The target is a dinitrogenase iron-molybdenum cofactor biosynthesis domain-containing protein from Aquaspirillaceae.

Target sequence: MHIALTCQNRRTLSAHAGRCRHFLLTDGERFRSVELDISQTLRESMQGGDWSSHPLAGIEVLITAGVGAGLVQGLARHGIRTVISAQSLPASALAEWLADPQGRAAGHPESIGGGGSHCHF

Starting nanobody, numbered sequentially along the chain: QVQLVESGGGSVQAGGSLRLSCAASGYTASIAYIAWFRQAPGKGDERVAVIVISNGRTNYADSVKGRFTISQDNAKNTVYLQMNSLKPEDTALYYCASLSNDTDDGLELNWGQGTQVTVSS

A model of the two together, with the target as the first chain:
Amino acid sequence: MHIALTCQNRRTLSAHAGRCRHFLLTDGERFRSVELDISQTLRESMQGGDWSSHPLAGIEVLITAGVGAGLVQGLARHGIRTVISAQSLPASALAEWLADPQGRAAGHPESIGGGGSHCHF
Amino acid sequence: QVQLVESGGGSVQAGGSLRLSCAASGYTASIAYIAWFRQAPGKGDERVAVIVISNGRTNYADSVKGRFTISQDNAKNTVYLQMNSLKPEDTALYYCASLSNDTDDGLELNWGQGTQVTVSS
């Protein structure tokens, strides 16, 4: 399972996923930071271009404090489920989703999500 | 850093009970989530129980629902797994993992070394 969390200030979950440049990434065993170039924000990337070369290509879930409906639909076209969390800290948001990933489906209006519905950690 | 030490494993007859402990040390206030995993011979890792530390919310694998209970004692920085009605198929190495908020990198994952549980028929 490949998960990204918006984390623009490197401390808390970001409410503006489309403009976010800093993300925390995990495959269920390791964590790393990714900083996007200004031209590669999710908002810019959904306007066109080759997603397969994007630094976030391969993620299956995006966890964020906020996101616009247009971006949710854009991410869903690439097989990415968007999860909105009320938690301010990234580990808390991830923990809550991992403890009840099906409960968060009610707060995720568009995405059905592909495989990899369980986490390994 | 967070360190995790499991204890309470051992041998028991089918139908018996054991209580495992996951004692946390280090920066324990940062822990958002504790999970119990098991590794049975010839099988992959299975997440059997989780607890979200801030609100006590829990989730269980279907294979252990109704038999296992995860709980926390925050004064002792310890999470327990009460295992009742044990079956031979519960034989495994049981280990805990923590997901923590890290002020520098946002997330930290820690694993214990595990404690063996053996259930005889």

Every structure and outcome here is computed, and none has been confirmed by experiment.

In this model, serine in place of the binder's Asn101, in CDR3, appears to weaken binding. Neither this mutant nor the starting design settles into a reliable pose, so contacts cannot explain the difference. The starting design remains the parent, the best design so far.

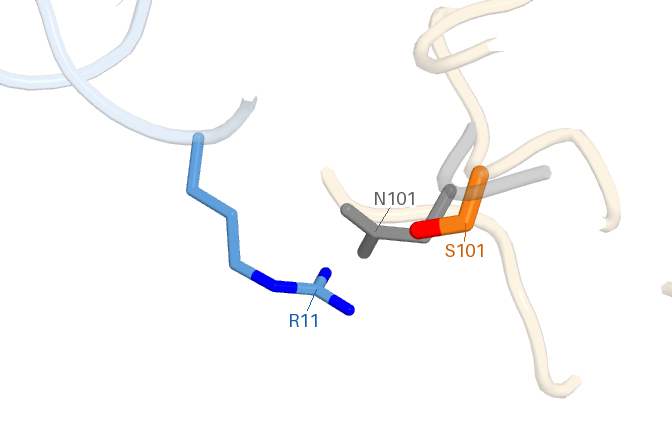
Serine in place of Asn101 near target Arg11, with the old binder laid onto the new pose, the old side chain gray, the new one orange and target residues blue. Each close-up shows one of several predicted models, with close polar atoms joined by dashes; the text goes by what most predictions agree on, which may be fewer bonds.

Introduce phenylalanine in place of Leu99, also in CDR3, and predicted binding declines. The side chain stays hydrophobic while becoming larger and more rigid, but the binder's placement is still too uncertain to say what it meets. Leucine stays.

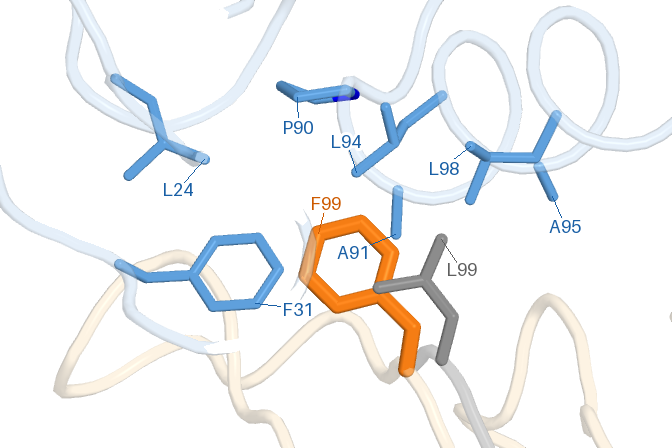
Phenylalanine in place of Leu99, with target Leu24, Phe31, Pro90, Ala91, Leu94, Ala95 and Leu98.

With glutamate in place of Leu99, predicted binding is worse than the parent's. There is no trustworthy pose to interpret here either. We can say only that neither a charge nor an aromatic ring improves on leucine in this background.

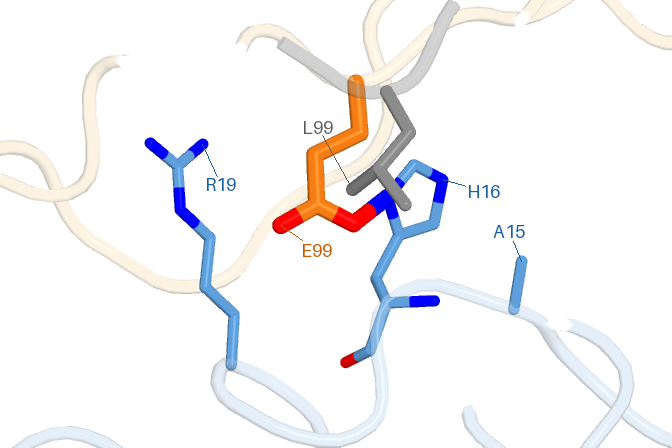
Glutamate in place of Leu99, with the old binder laid onto the new pose, near target Ala15, His16 and Arg19.

For valine in place of Leu107, in CDR3, the computed verdict is a large gain. A well-defined complex emerges, with the valine resting against the target's Leu24, Phe31, Pro90 and Ala91. These form a nonpolar patch, a natural partner for a hydrocarbon side chain. Leucine is nonpolar too, so the difference probably lies in shape: valine is shorter and branches closer to the backbone, which may let the loop sit snugly. This mutant becomes the parent.

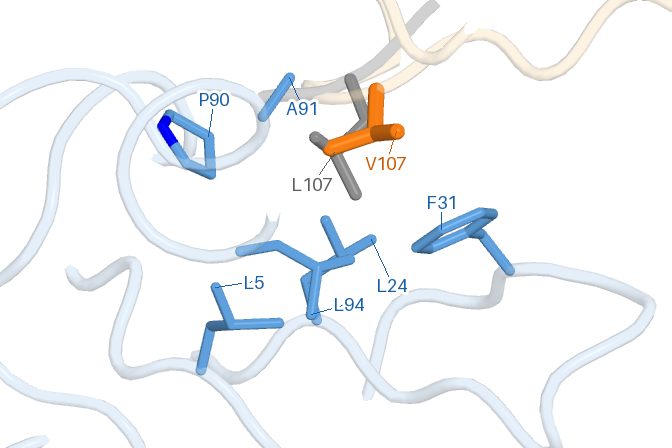
Valine in place of Leu107, with target Leu5, Leu24, Phe31, Pro90, Ala91 and Leu94.

In the mutant with valine in place of Asn101, the binder's modelled hold on the target is much weaker. In the parent, the asparagine lies against target Leu89 and Ala91 and hydrogen-bonds to the backbone of Ala91 and Ser92, as well as to the Ser92 side chain. Valine's side chain cannot form such bonds, which may be why the pose becomes uncertain. Asparagine is retained.

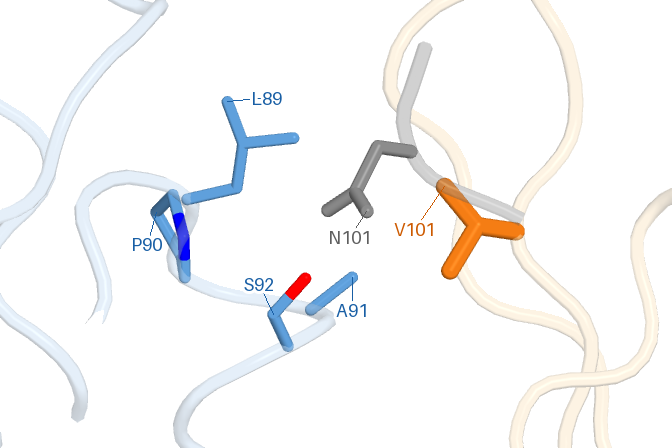
Valine in place of Asn101, with target Leu89, Pro90, Ala91 and Ser92.

The bottom line on histidine in place of Ser54, in CDR2, is improved predicted binding. The serine only grazes target Glu96, whereas histidine hydrogen-bonds to it and packs against Gln87, Ser92 and Glu96. A longer side chain with a polar ring seems well suited to reaching this polar surface. The binder's Arg57 loses its contact with target Ala99, but the net effect is favorable, and His54 joins Val107 in the parent.

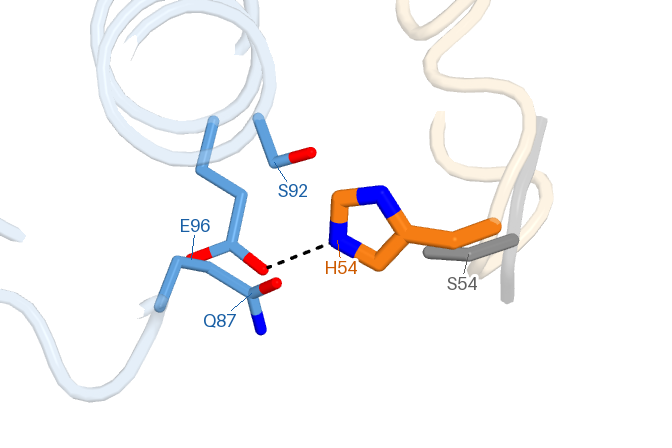
Histidine in place of Ser54, with target Gln87, Ser92 and Glu96.

Serine in place of Asn101, now made in this parent, appears to leave the binder far worse at binding in the model. The asparagine's hydrogen bonds to target Ala91 and Ser92 disappear, and serine merely brushes Leu89 and Ala91. Although polar, it is probably too short to stand in for the amide. Elsewhere, the binder's Arg47 and Leu99 come away from target Phe121, and new contacts with target Glu29, Ala95 and Leu98 do not make up for the losses. The parent stands.

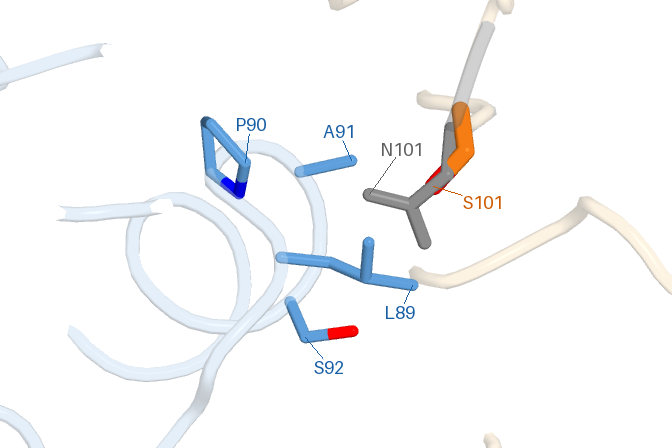
Serine in place of Asn101, with target Leu89, Pro90, Ala91 and Ser92.

Introduce histidine in place of Arg57, in CDR2, and predicted binding hardly shifts. Arginine forms a salt bridge with target Asp100, while histidine simply packs against that residue. The salt bridge therefore seems to add little over plain contact, as often happens when water competes for the charges. With no clear gain, the parent keeps arginine.

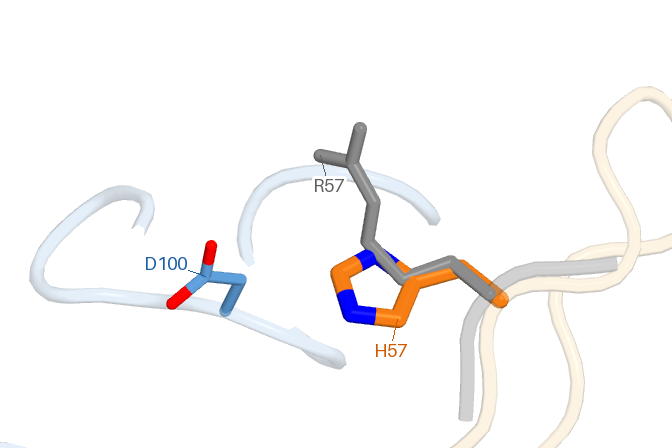
Histidine in place of Arg57, with target Asp100.

With leucine in place of Ala32, in CDR1, predicted binding falls far below the parent's. Alanine's methyl group sits against Ala91 and Ser92, at the start of a target helix, and the mutant has no dependable pose. A reasonable inference is that the proteins approach too closely here to admit leucine. The mutation is dropped.

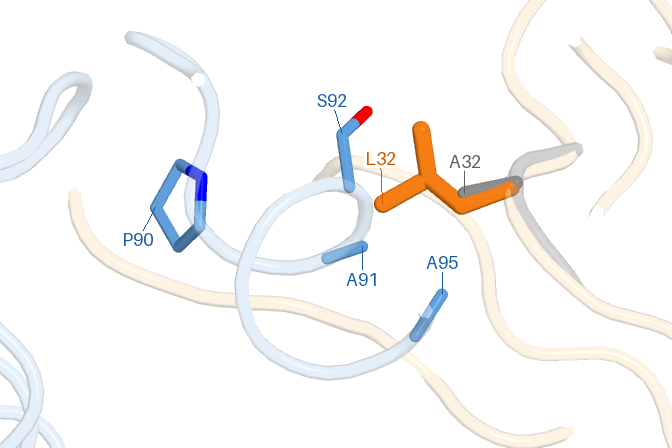
Leucine in place of Ala32, with the mutant laid onto the parent's pose beside target Pro90, Ala91, Ser92 and Ala95.

For methionine in place of Leu109, in CDR3, the computed verdict is a heavy loss. Leucine packs against Phe121, the target's terminal residue, whereas methionine only skims Gly28, Glu29 and Phe31. The binder shifts: its Tyr33 leaves target Phe121, and its Phe37 leaves both His120 and Phe121. Its Leu99 gains contact with target Ala91, but its Asp45 ends up near the like charge of target Glu29. Leucine's branched shape may help seat the target's tail in a way that flexible methionine cannot, and it is kept.

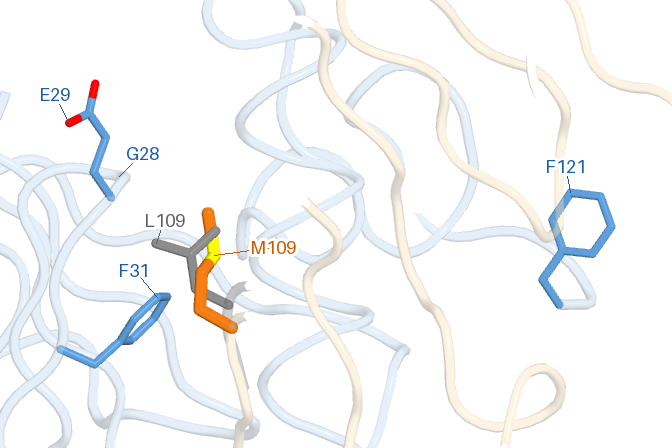
Methionine in place of Leu109, with target Gly28, Glu29, Phe31 and Phe121.

In the mutant with tyrosine in place of Ala32, the modelled hold on the target is much weaker. Alanine's contact with target Ala91 and Ser92 gives way to an uncertain pose. As with leucine, crowding is the likely cause, and the parent is unchanged.

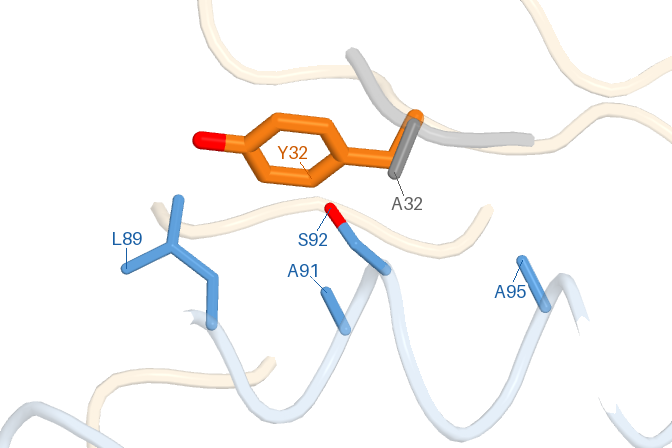
Tyrosine in place of Ala32, with target Leu89, Ala91, Ser92 and Ala95.

The bottom line on glycine in place of Ala32 is far poorer predicted binding. The model cannot place this mutant reliably either, yet glycine cannot be too bulky. Removing the methyl group presumably sacrifices packing against target Ala91 and Ser92, and may loosen CDR1. Taken together, the mutations here suggest a close fit that needs a small side chain, so alanine stays.

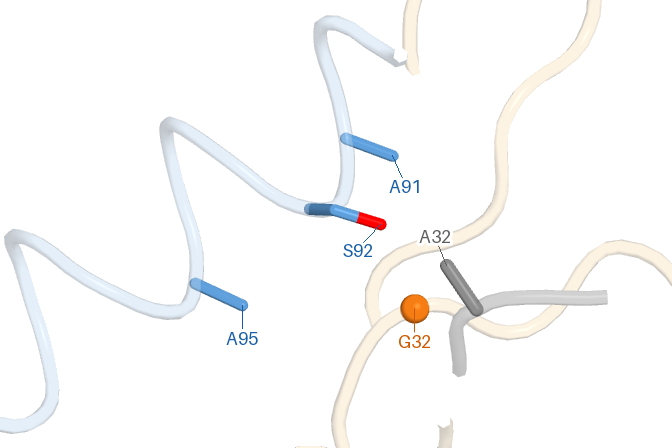
Glycine in place of Ala32, with target Ala91, Ser92 and Ala95.

In this model, tryptophan in place of Tyr33, in CDR1, appears to weaken binding greatly. Tyrosine does double duty, packing against target Ala95, Leu98 and Phe121 while hydrogen-bonding to the Phe121 backbone. With tryptophan, no clear pose remains. It is aromatic too, but its larger ring system and lack of a hydroxyl probably spoil that arrangement. Tyrosine is retained.

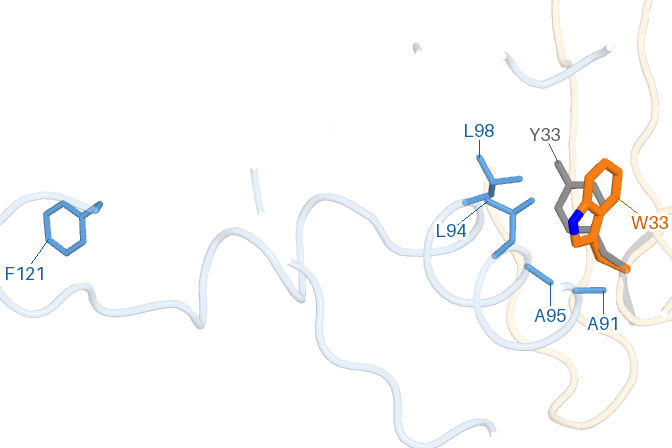
Tryptophan in place of Tyr33, with target Ala91, Leu94, Ala95, Leu98 and Phe121.

Introduce proline in place of Thr103, in CDR3, and predicted binding improves. Both residues make only glancing contact with target Arg10 and Arg11, so the contacts do not explain the gain. Proline restricts the backbone and might steady the loop in its bound shape, though that is conjecture. Pro103 is carried forward alongside His54 and Val107.

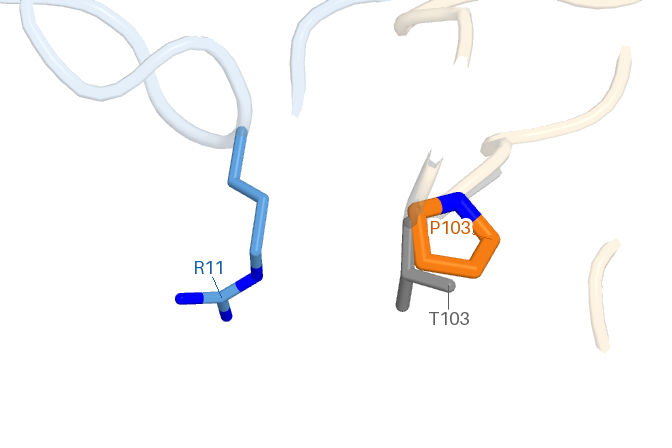
Proline in place of Thr103, with target Arg11.

With tryptophan in place of Gly106, in CDR3, predicted binding is worse than the parent's. Glycine lies just within reach of target Arg10, Leu24 and Pro90. Tryptophan packs against Cys7, Arg10, His22, Phe23, Leu24 and Ser33 of the target and hydrogen-bonds to the Arg10 backbone. Those contacts look attractive and do not account for the decline; perhaps the loop needs glycine's backbone freedom. Touching more of the target does not guarantee a better design, and glycine stays.

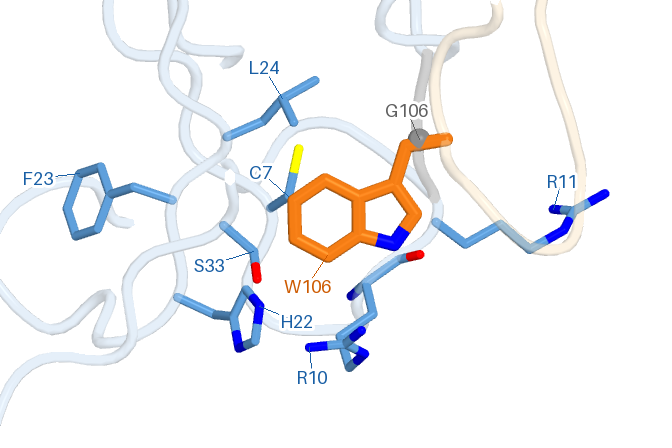
Tryptophan in place of Gly106, with target Cys7, Arg10, Arg11, His22, Phe23, Leu24 and Ser33.

For asparagine in place of Val107, the computed verdict is a large loss. Valine packs against target Phe31, Pro90 and Ala91, while asparagine packs only on Leu24. The pose moves, pulling the binder's Tyr33 off target Phe121 and its Phe37 off His120, and bringing its Asp45 close to target Glu29. New contacts from the binder's Val50 to target Leu98 and from its Asn55 to Glu96 do not compensate. An amide is probably a poor match for this nonpolar patch, which, given the leucine result, seems to select for both shape and hydrophobicity. Valine is kept.

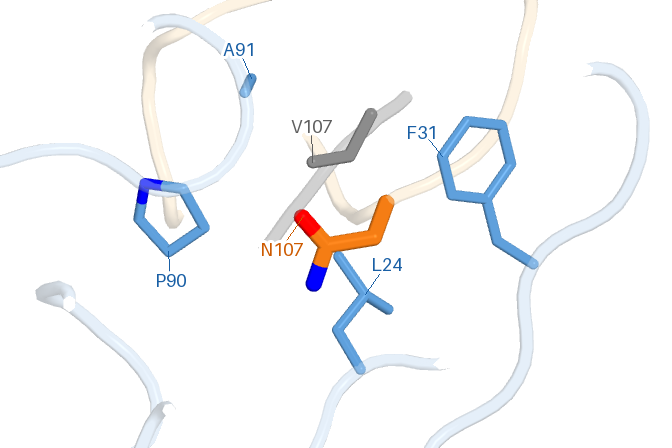
Asparagine in place of Val107, with target Leu24, Phe31, Pro90 and Ala91.

In the mutant with glycine in place of Asn101, the modelled hold on the target is much weaker. Glycine has no side chain to pack on target Leu89 and Ala91 or to hydrogen-bond with Ala91 and Ser92, and the pose becomes unreliable. Together with valine and serine, this suggests that the position needs both the reach and the polarity of asparagine. The parent stands.

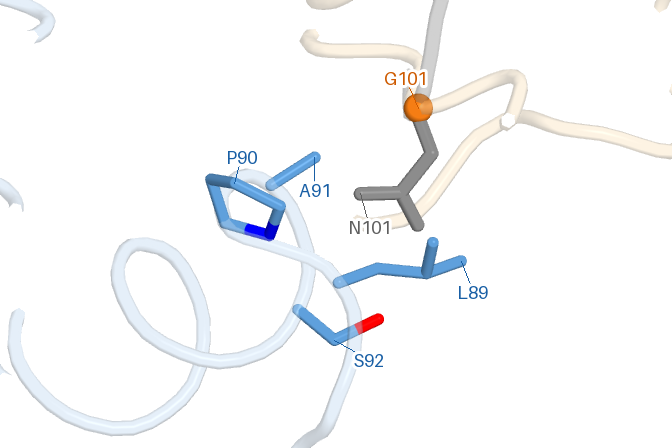
Glycine in place of Asn101, with target Leu89, Pro90, Ala91 and Ser92.

The best design overall carries His54, Pro103 and Val107. It has a confidently modelled interface and is predicted to bind far better than the starting nanobody.

Final sequence: QVQLVESGGGSVQAGGSLRLSCAASGYTASIAYIAWFRQAPGKGDERVAVIVIHNGRTNYADSVKGRFTISQDNAKNTVYLQMNSLKPEDTALYYCASLSNDPDDGVELNWGQGTQVTVSS

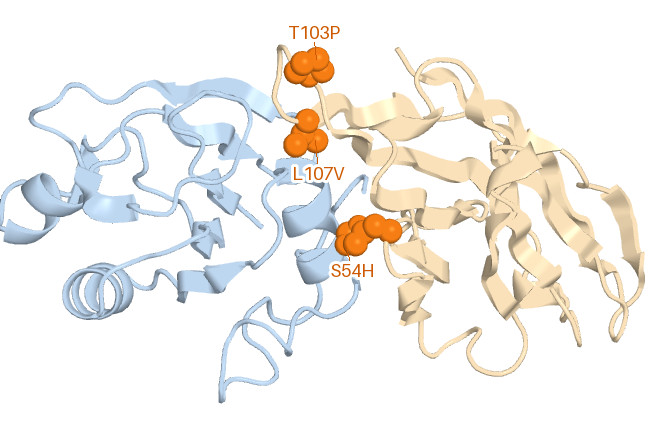
The whole final complex, with the target pale blue, the binder pale orange and the side chains that differ from the start as orange spheres.

The predictions favor a binder that fits closely along the target helix running from Pro90 to Ala99. At its start, they call for a compact hydrophobic residue at binder position 107 against target Phe31, Pro90 and Ala91, an asparagine at 101 to hydrogen-bond with target Ala91 and Ser92, and an alanine at 32 beside that same pair. Further along, histidine at 54 is favored for reaching target Glu96, while position 57 accepts arginine or histidine next to target Asp100. Within CDR3, proline is preferred at 103 and glycine at 106.

The other apparent anchor is the target's tail, especially Phe121. The binder surrounds it with Tyr33, Leu99 and Leu109 and with the framework residues Phe37 and Arg47, while its Trp111 lies against target His120. Those framework residues were never mutated, so their importance rests on the modelled structure alone. The predictions argue against adding or removing bulk at 32, replacing the amide at 101, putting a polar or longer side chain at 107, and even seemingly conservative swaps at 33 and 109, where the exact shape of the side chain appears to matter.